# Reading a minibinder interface, replacement by replacement

The starting design is a 91-residue minibinder that lays its fourth strand along a strand of its target, a DUF4926 domain-containing protein from Pseudomonadota, and rests its first helix on the neighboring sheet.

Target sequence: MSEFTLDEAVTLIYRHVVLKKNVASHNERPQLSNIGHVCGVLTLNEQIEIVVKFQDELRQFSKLEFQSELAILQS

Starting design: MAKVDGYTINVRYEKEGKYRAIYWTVREDGSDEPFEVLGQIYVRNPEDGLEVLLFQYKRMRKYYKGSKLLLKIADAQYEMAKALIEEEIAQ

Predicted structure:
Amino acid sequence: MSEFTLDEAVTLIYRHVVLKKNVASHNERPQLSNIGHVCGVLTLNEQIEIVVKFQDELRQFSKLEFQSELAILQS
Amino acid sequence: MAKVDGYTINVRYEKEGKYRAIYWTVREDGSDEPFEVLGQIYVRNPEDGLEVLLFQYKRMRKYYKGSKLLLKIADAQYEMAKALIEEEIAQ
Repeated sequence: MSEFTLDEAVTLIYRHVVLKKNVASHNERPQLSNIGHVCGVLTLNEQIEIVVKFQDELRQFSKLEFQSELAILQS
Repeated sequence: MAKVDGYTINVRYEKEGKYRAIYWTVREDGSDEPFEVLGQIYVRNPEDGLEVLLFQYKRMRKYYKGSKLLLKIADAQYEMAKALIEEEIAQ
């Protein structure tokens, strides 16, 4: 399924994530500007998206964008 | 509640388990039908609720530009939701 369910999306709240494009080096820490956390879930017109708070901006991600652009950081 | 051109709009702010949920709802004036949910936000705390609410409001204003009705609805829904969340923060 290419869309979030509500249950899937809300379980991601408070998870820390990093933009995948900036983890090309396996020996380096991600830059802080590319680390964020899921701060909420929203829907508009029946589409469920997660909202990620990065250093000074919020961005929304569909499930496809999450899968392609974000990696979950393990605690 | 607010009334816009034959519709009544409302916002609900509710605790659902460990989350806060914000619901945007609408009903045609005079109808006996339940309010219809147009959208929702889930967060874990009211401060995040304000941030996500503002983010979504800005998206709604961009999405609805060109319609005075939809902009009025978006503005009213934002102000009502903001007030409910701020009431919790103030406690």

The binder's Gln40 and Tyr42 pair through their backbones with the target's Thr43 and Val41. On the binder's helix, Phe55 lies across the target's Leu42, Val51, Leu58, Arg59 and Gln60, while Glu51 forms a salt bridge with target Lys53.

All structures and outcomes here are computed, not measured. Each variant is compared with the reference, the best design so far.

## N10T and L70A

Problem: Is the N10T, L70A variant predicted to be better, worse or tied?

Solution: Tied, so the starting design remains the reference. Neither binder position, in the second strand and second helix respectively, holds a steady target contact before or after.

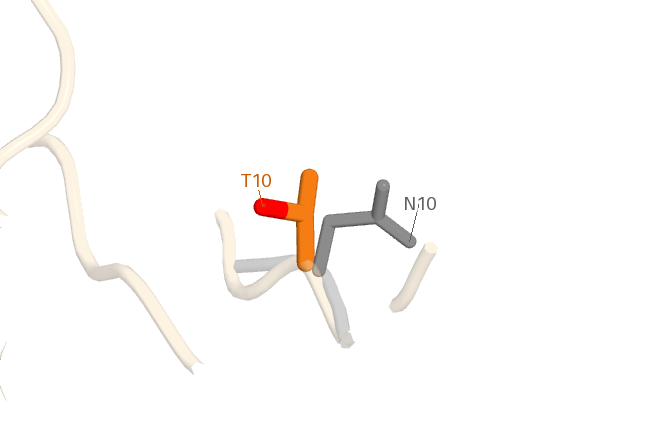
N10T, with no target residue near enough to draw; close-ups show old side chains gray, new ones orange and target residues blue. These views use one predicted model apiece and draw its polar contacts as dashes; some don't hold up in repeat predictions, and the text doesn't count them.

## Q40A and I41V

Problem: Is the Q40A, I41V variant likely to gain or lose affinity?

Solution: Likely neither, and the reference stands. Ala40 keeps the glutamine's hydrogen bonds to target Thr43, and Val41 meets target Leu42 as isoleucine did. Backbone pairing probably explains why the shorter side chains suffice.

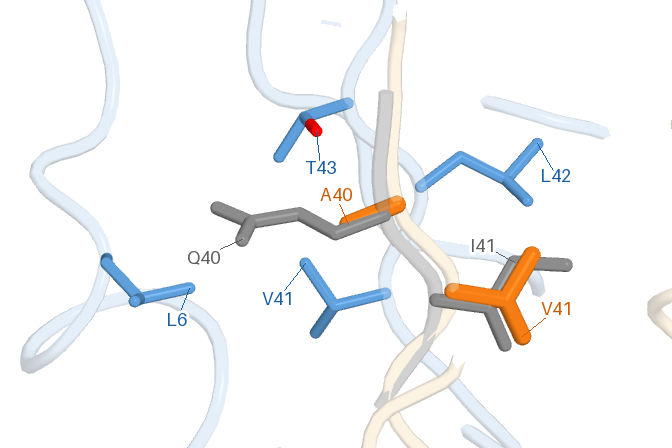
Q40A and I41V with target Leu6, Val41, Leu42 and Thr43.

## G39S and N45T

Problem: Do G39S and N45T make the binder stick better?

Solution: Yes, predicted binding improves, and this variant becomes the reference. Gly39 only grazed target Thr43, whereas Ser39, which brings a hydroxyl, hydrogen-bonds to its backbone. In the binder's loop, Thr45 gives up the asparagine's bond to target Tyr14, but binder Asp48 gains one. Either replacement could be responsible.

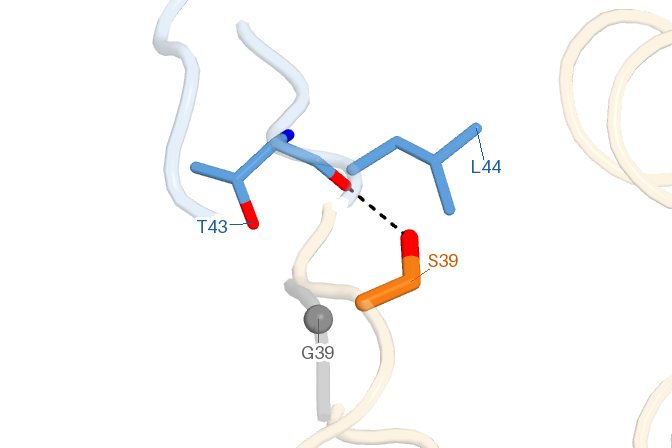
G39S beside target Thr43 and Leu44.

## L38E and V43L

Problem: Which tag fits L38E with V43L: better, worse or tie?

Solution: Worse in the prediction, by a wide margin, so both are dropped. Glu38 loses the leucine's faint contact with target residues 43 to 45, while Leu43, like valine, just brushes target Cys39 and Gly40. Binder Ser39 and Gln40 lose their bonds to target Thr43. That loosened pairing may outweigh new contacts from binder Lys18 and Arg44 to target Tyr14.

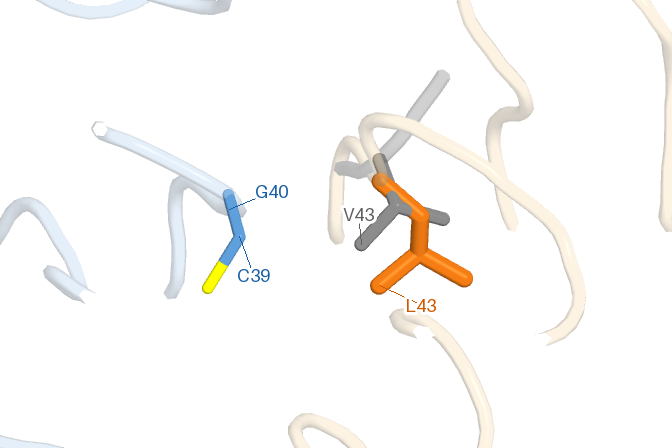
V43L beside target Cys39 and Gly40.

## Y63F

Problem: Should Y63F gain or lose affinity for the target?

Solution: Probably neither; predicted affinity holds, as does the reference. Tyr63, in the binder's first helix, had no steady target contact. Without the hydroxyl, the ring settles against target Leu44, but this hydrophobic contact brings no evident benefit.

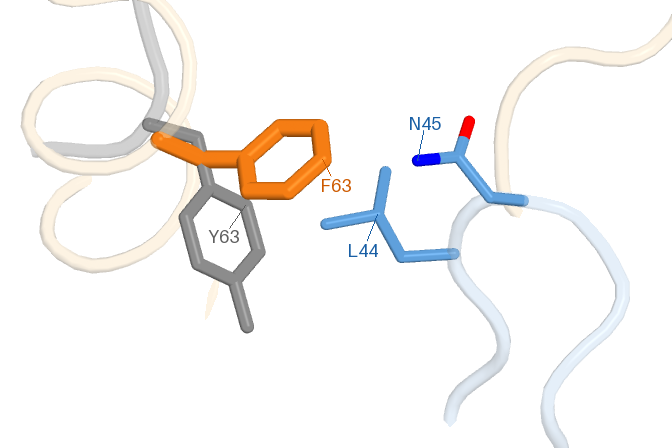
Y63F near target Leu44 and Asn45.

## L38K

Problem: Does L38K help the binder hold the target?

Solution: Yes, modelled binding improves, and Lys38 joins the reference. Where leucine made only glancing contact, Lys38 pairs backbone to backbone with target Asn45. Binder Arg59 also gains a hydrogen bond to target Gln60. The longer strand pairing is a plausible cause, though backbone bonds do not explain why lysine favors it.

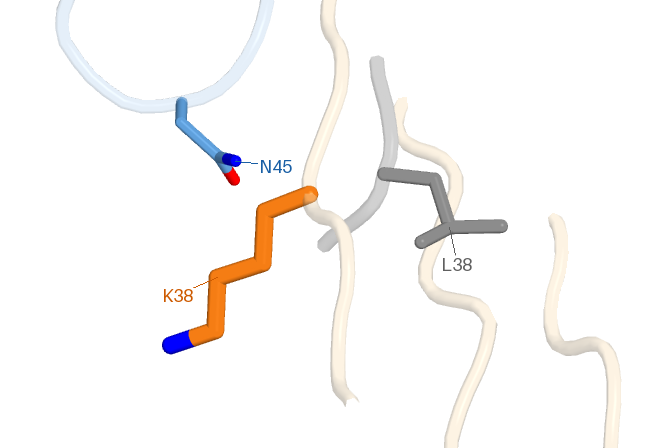
L38K beside target Asn45.

## E51Y and F55V

Problem: Would you tag E51Y with F55V as better, worse or a tie?

Solution: Much worse, as computed, and neither is kept. Tyr51 still lies against target Lys53 and Leu58 but cannot form the salt bridge. Val55 reaches target Leu58 and Gln60 yet loses Leu42, Val51 and Arg59. Uncovering that largely hydrophobic patch looks costly, although the replacements are not separated here.

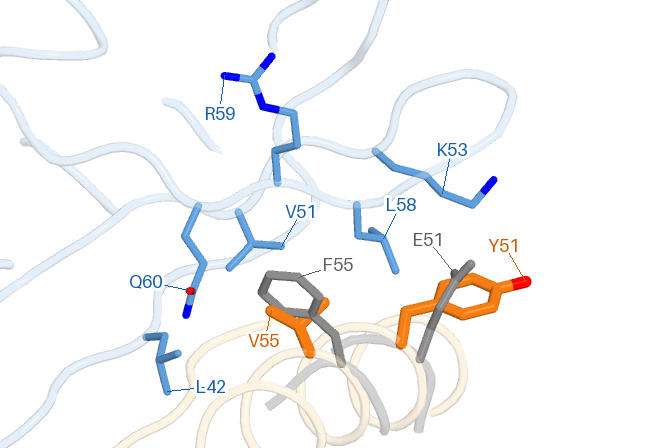
F55V and E51Y with target Leu42, Val51, Lys53, Leu58, Arg59 and Gln60.

## Q56I

Problem: Is affinity likely to rise or fall with Q56I?

Solution: It is expected to hold, leaving the reference unchanged. On the binder's helix, isoleucine rests against target Leu42 just as glutamine did. A more hydrophobic side chain apparently adds little here.

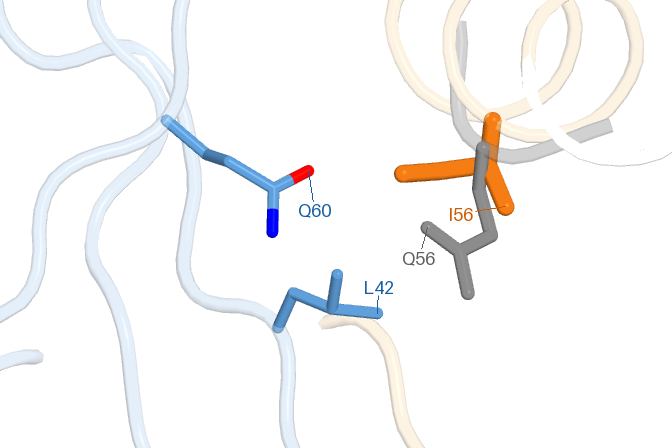
Q56I with target Leu42 and Gln60.

## E36Y and V52K

Problem: Do E36Y and V52K strengthen binding?

Solution: No, predicted binding is far worse, and both are discarded. The variant cannot be placed reliably on the target, so its contacts are unknown. In the reference, Glu36 skims target Asn45 and Val52 sits against target Val51. A long, charged lysine might suit that hydrophobic spot poorly, but Tyr36 could also contribute.

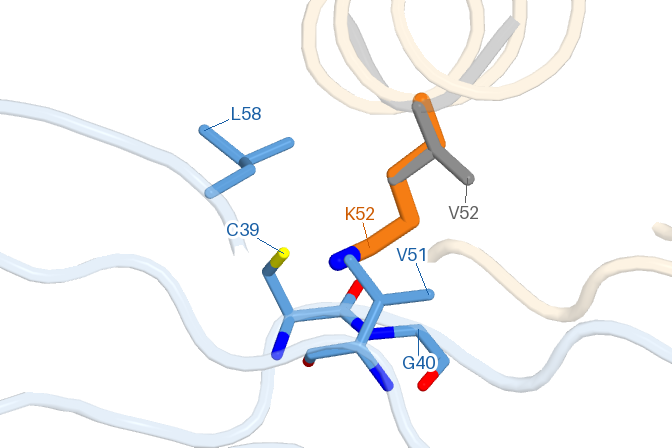
V52K, laid onto the earlier design's pose, with target Cys39, Gly40, Val51 and Leu58.

## E51L

Problem: Better, worse or tie: what is the prediction for E51L?

Solution: A tie, and the reference keeps Glu51. Leucine loses the salt bridge and makes only slight contact with target Lys53 and Leu58. The bridge therefore seems dispensable, which points toward F55V in the earlier E51Y, F55V loss without clearing the tyrosine.

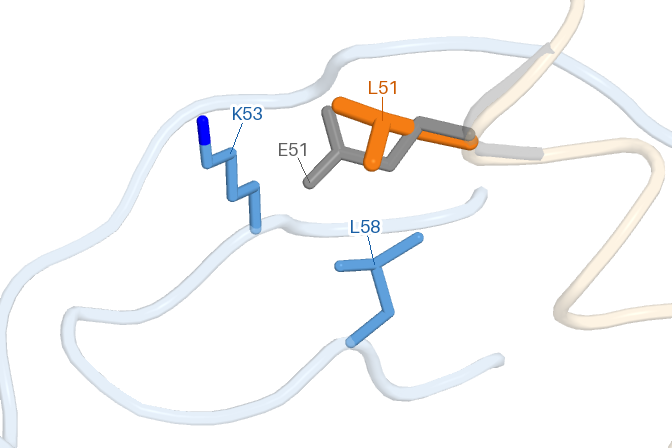
E51L beside target Lys53 and Leu58.

## T45R and E51T

Problem: Is the T45R, E51T variant likely to gain or lose affinity?

Solution: Likely neither, so the reference stays. Arg45 hydrogen-bonds to target Tyr14, which threonine hardly reached. Thr51 keeps target Leu58 but lets go of Lys53. The effects could cancel, though E51L suggests that losing the bridge costs little.

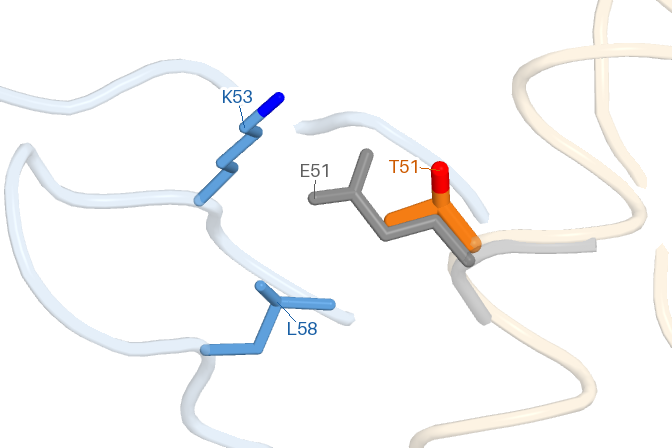
E51T beside target Lys53 and Leu58.

## S39N and F55I

Problem: Do S39N and F55I make the binder stick better?

Solution: No, computed binding is much worse, and neither carries forward. Asn39 loses serine's bond to the backbone of target Thr43, and binder Asp48 loses its bond to target Tyr14. Ile55, like valine before it, retains target Leu58 and Gln60 but misses Leu42, Val51 and Arg59. A branched aliphatic side chain seems unable to cover what the ring does, though Asn39 may share the blame.

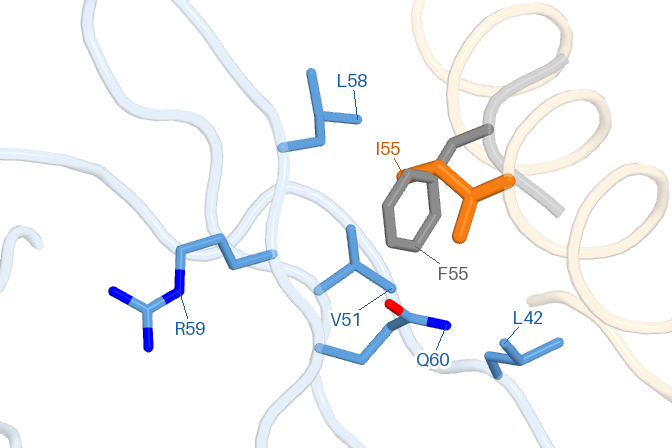
F55I with target Leu42, Val51, Leu58, Arg59 and Gln60.

## E36L and V52F

Problem: Which tag suits E36L with V52F: better, worse or tie?

Solution: Far worse in the prediction, so the reference stands. Leu36 skims target Asn45 as glutamate did. Phe52 spreads beyond target Val51 to Gly40, Val41 and Leu42, so the loss comes despite broader contact. The ring may crowd the interface, but both variants with a larger residue 52 also replace Glu36, leaving the cause open.

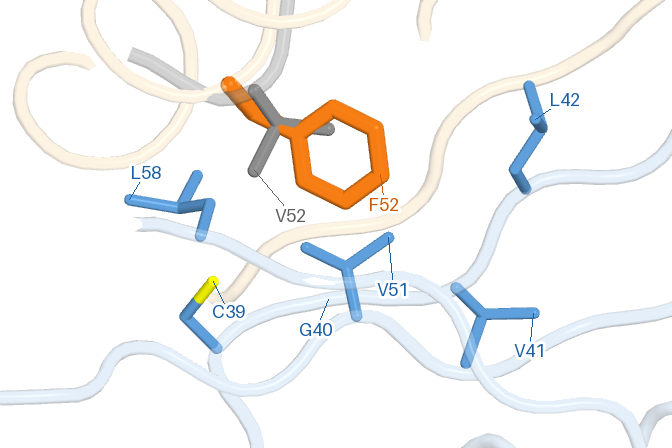
V52F with target Cys39, Gly40, Val41, Leu42, Val51 and Leu58.

## V43I and R59H

Problem: Should V43I with R59H gain or lose affinity?

Solution: Predicted affinity stays about level, and neither is adopted. Ile43 brushes target Ile13, Cys39 and Gly40 as valine did. His59 loses arginine's hold on target Gln60, and the hydrogen bond from binder Ser39 to target Thr43 gives way to one from binder Gln40. Neither lost bond appears essential here.

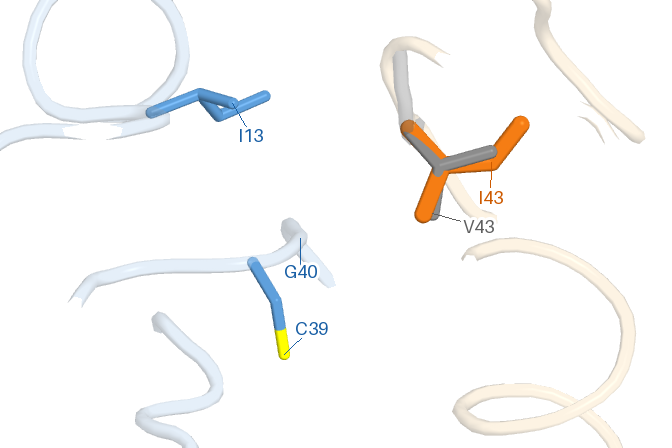
V43I near target Ile13, Cys39 and Gly40.

## R44Y

Problem: Does R44Y tighten the binder's grip?

Solution: No, modelled binding stays roughly where it was, so Arg44 remains. In this binder loop, arginine lies against target Tyr14, and tyrosine meets both Tyr14 and Ile13. The site seems to accept either a long chain or a ring, with no need for charge.

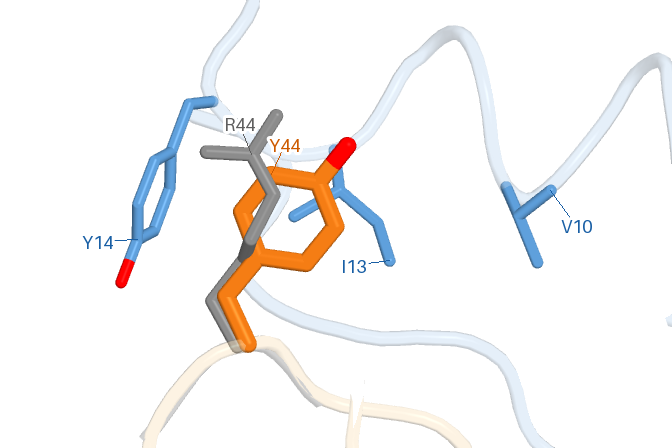
R44Y with target Val10, Ile13 and Tyr14.

## I41V and F55W

Problem: Is I41V with F55W predicted to be better, worse or tied?

Solution: Tied, and the reference is unchanged. Val41 rests against target Leu42, which isoleucine only grazes in this reference. Trp55 covers the same target residues as phenylalanine and adds a hydrogen bond to the backbone of Leu58, while binder Val52 loses target Val51. This supports the inference that position 55 needs a broad aromatic face, with no evident reward for extra size.

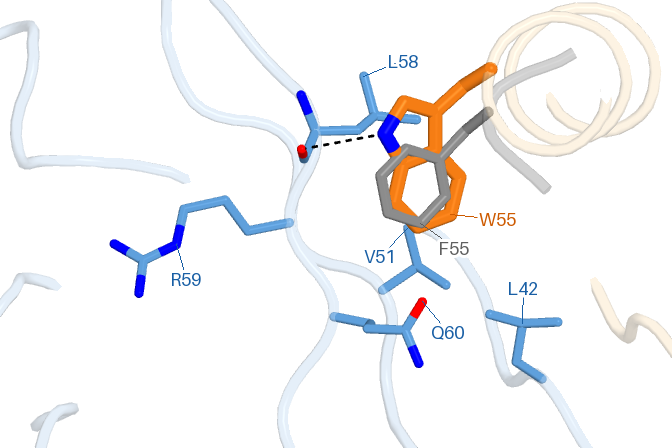
F55W with target Leu42, Val51, Leu58, Arg59 and Gln60.

## I41W and V43Y

Problem: Is the I41W, V43Y variant likely to gain or lose affinity?

Solution: It is likely to lose a great deal, and both are dropped. Trp41 presses against target Leu42, while Tyr43 keeps only a faint touch on Cys39, losing Ile13 and Gly40. Binder Phe55 slips off target Val51. Bulky rings on the pairing strand may disturb how the helix sits, though neither is tested alone.

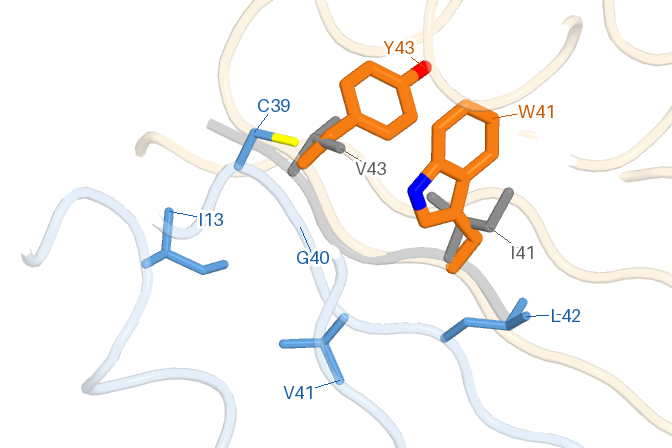
I41W and V43Y with target Ile13, Cys39, Gly40, Val41 and Leu42.

## A21V and R59K

Problem: Do A21V and R59K make the binder stick better?

Solution: Yes, predicted binding improves, making this the new reference. Position 21, in the binder's third strand, has no steady target contact either way. Lys59 keeps arginine's hydrogen bond to target Gln60 with less packing. The contacts do not explain the gain. Valine's preference for strands might steady the binder, but neither replacement is isolated.

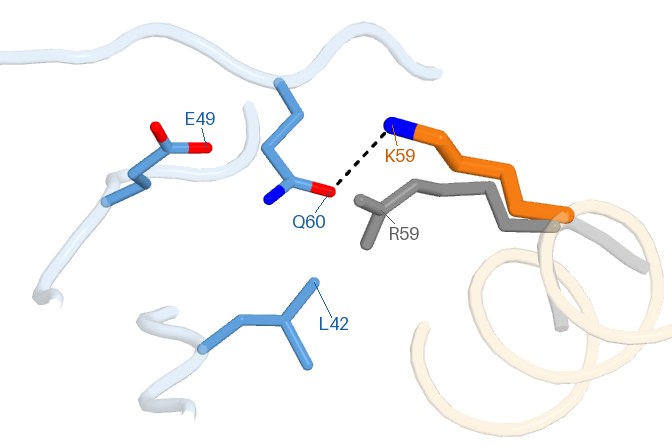
R59K with target Leu42, Glu49 and Gln60.

## Y19L and V37L

Problem: Would you tag Y19L with V37L as better, worse or a tie?

Solution: A predicted tie, so the reference stays. The smaller Leu19 keeps target Val10 but loses Ile13, and Leu37 skims target Asn45 without valine's light touch on Leu44. Binder Ile41, Val52 and Phe55 also lose target Leu42, so even that contact can apparently loosen while the ring at 55 keeps its other partners.

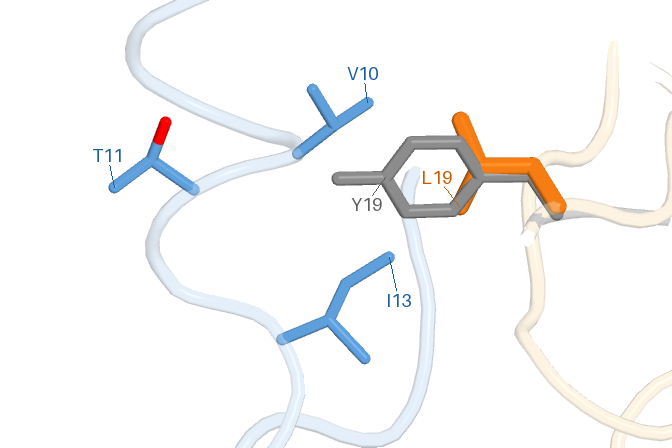
Y19L with target Val10, Thr11 and Ile13.

## The resulting design

The best design carries A21V, L38K, G39S, N45T and R59K. It is predicted to bind far better than the start, with a confidently modelled interface.

Final design: MAKVDGYTINVRYEKEGKYRVIYWTVREDGSDEPFEVKSQIYVRTPEDGLEVLLFQYKKMRKYYKGSKLLLKIADAQYEMAKALIEEEIAQ

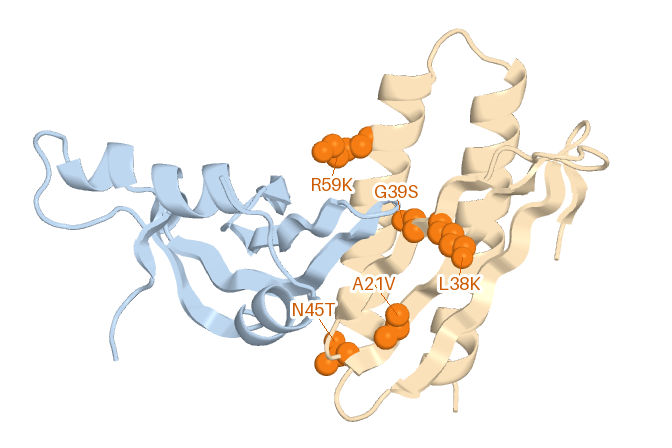
The whole final complex, target pale blue and binder pale orange, with side chains that differ from the start as orange spheres.

## What this target wants

The predictions favor a binder strand whose positions 42, 40 and 38 pair through the backbone with target Val41, Thr43 and Asn45. They favor lysine at 38, serine at 39 as tested alongside Thr45, and valine or isoleucine at 41 and 43.

On the binder's helix, they favor phenylalanine or tryptophan at 55, over the patch around target Val51 and Leu58, with compact Val52 alongside. Lys59, together with Val21, is also preferred. Binder Tyr19 and Tyr42 cover target Val10 and its neighbors, and Asp48 bonds to target Tyr14. Positions 44, 51, 56 and 63 tolerate change without predicted gain.

The predictions argue against shrinking residue 55, enlarging 52 while replacing Glu36, putting rings at both 41 and 43, and combining Glu38 with Leu43. Each warning rests on paired replacements, so it applies most firmly to the combinations tried.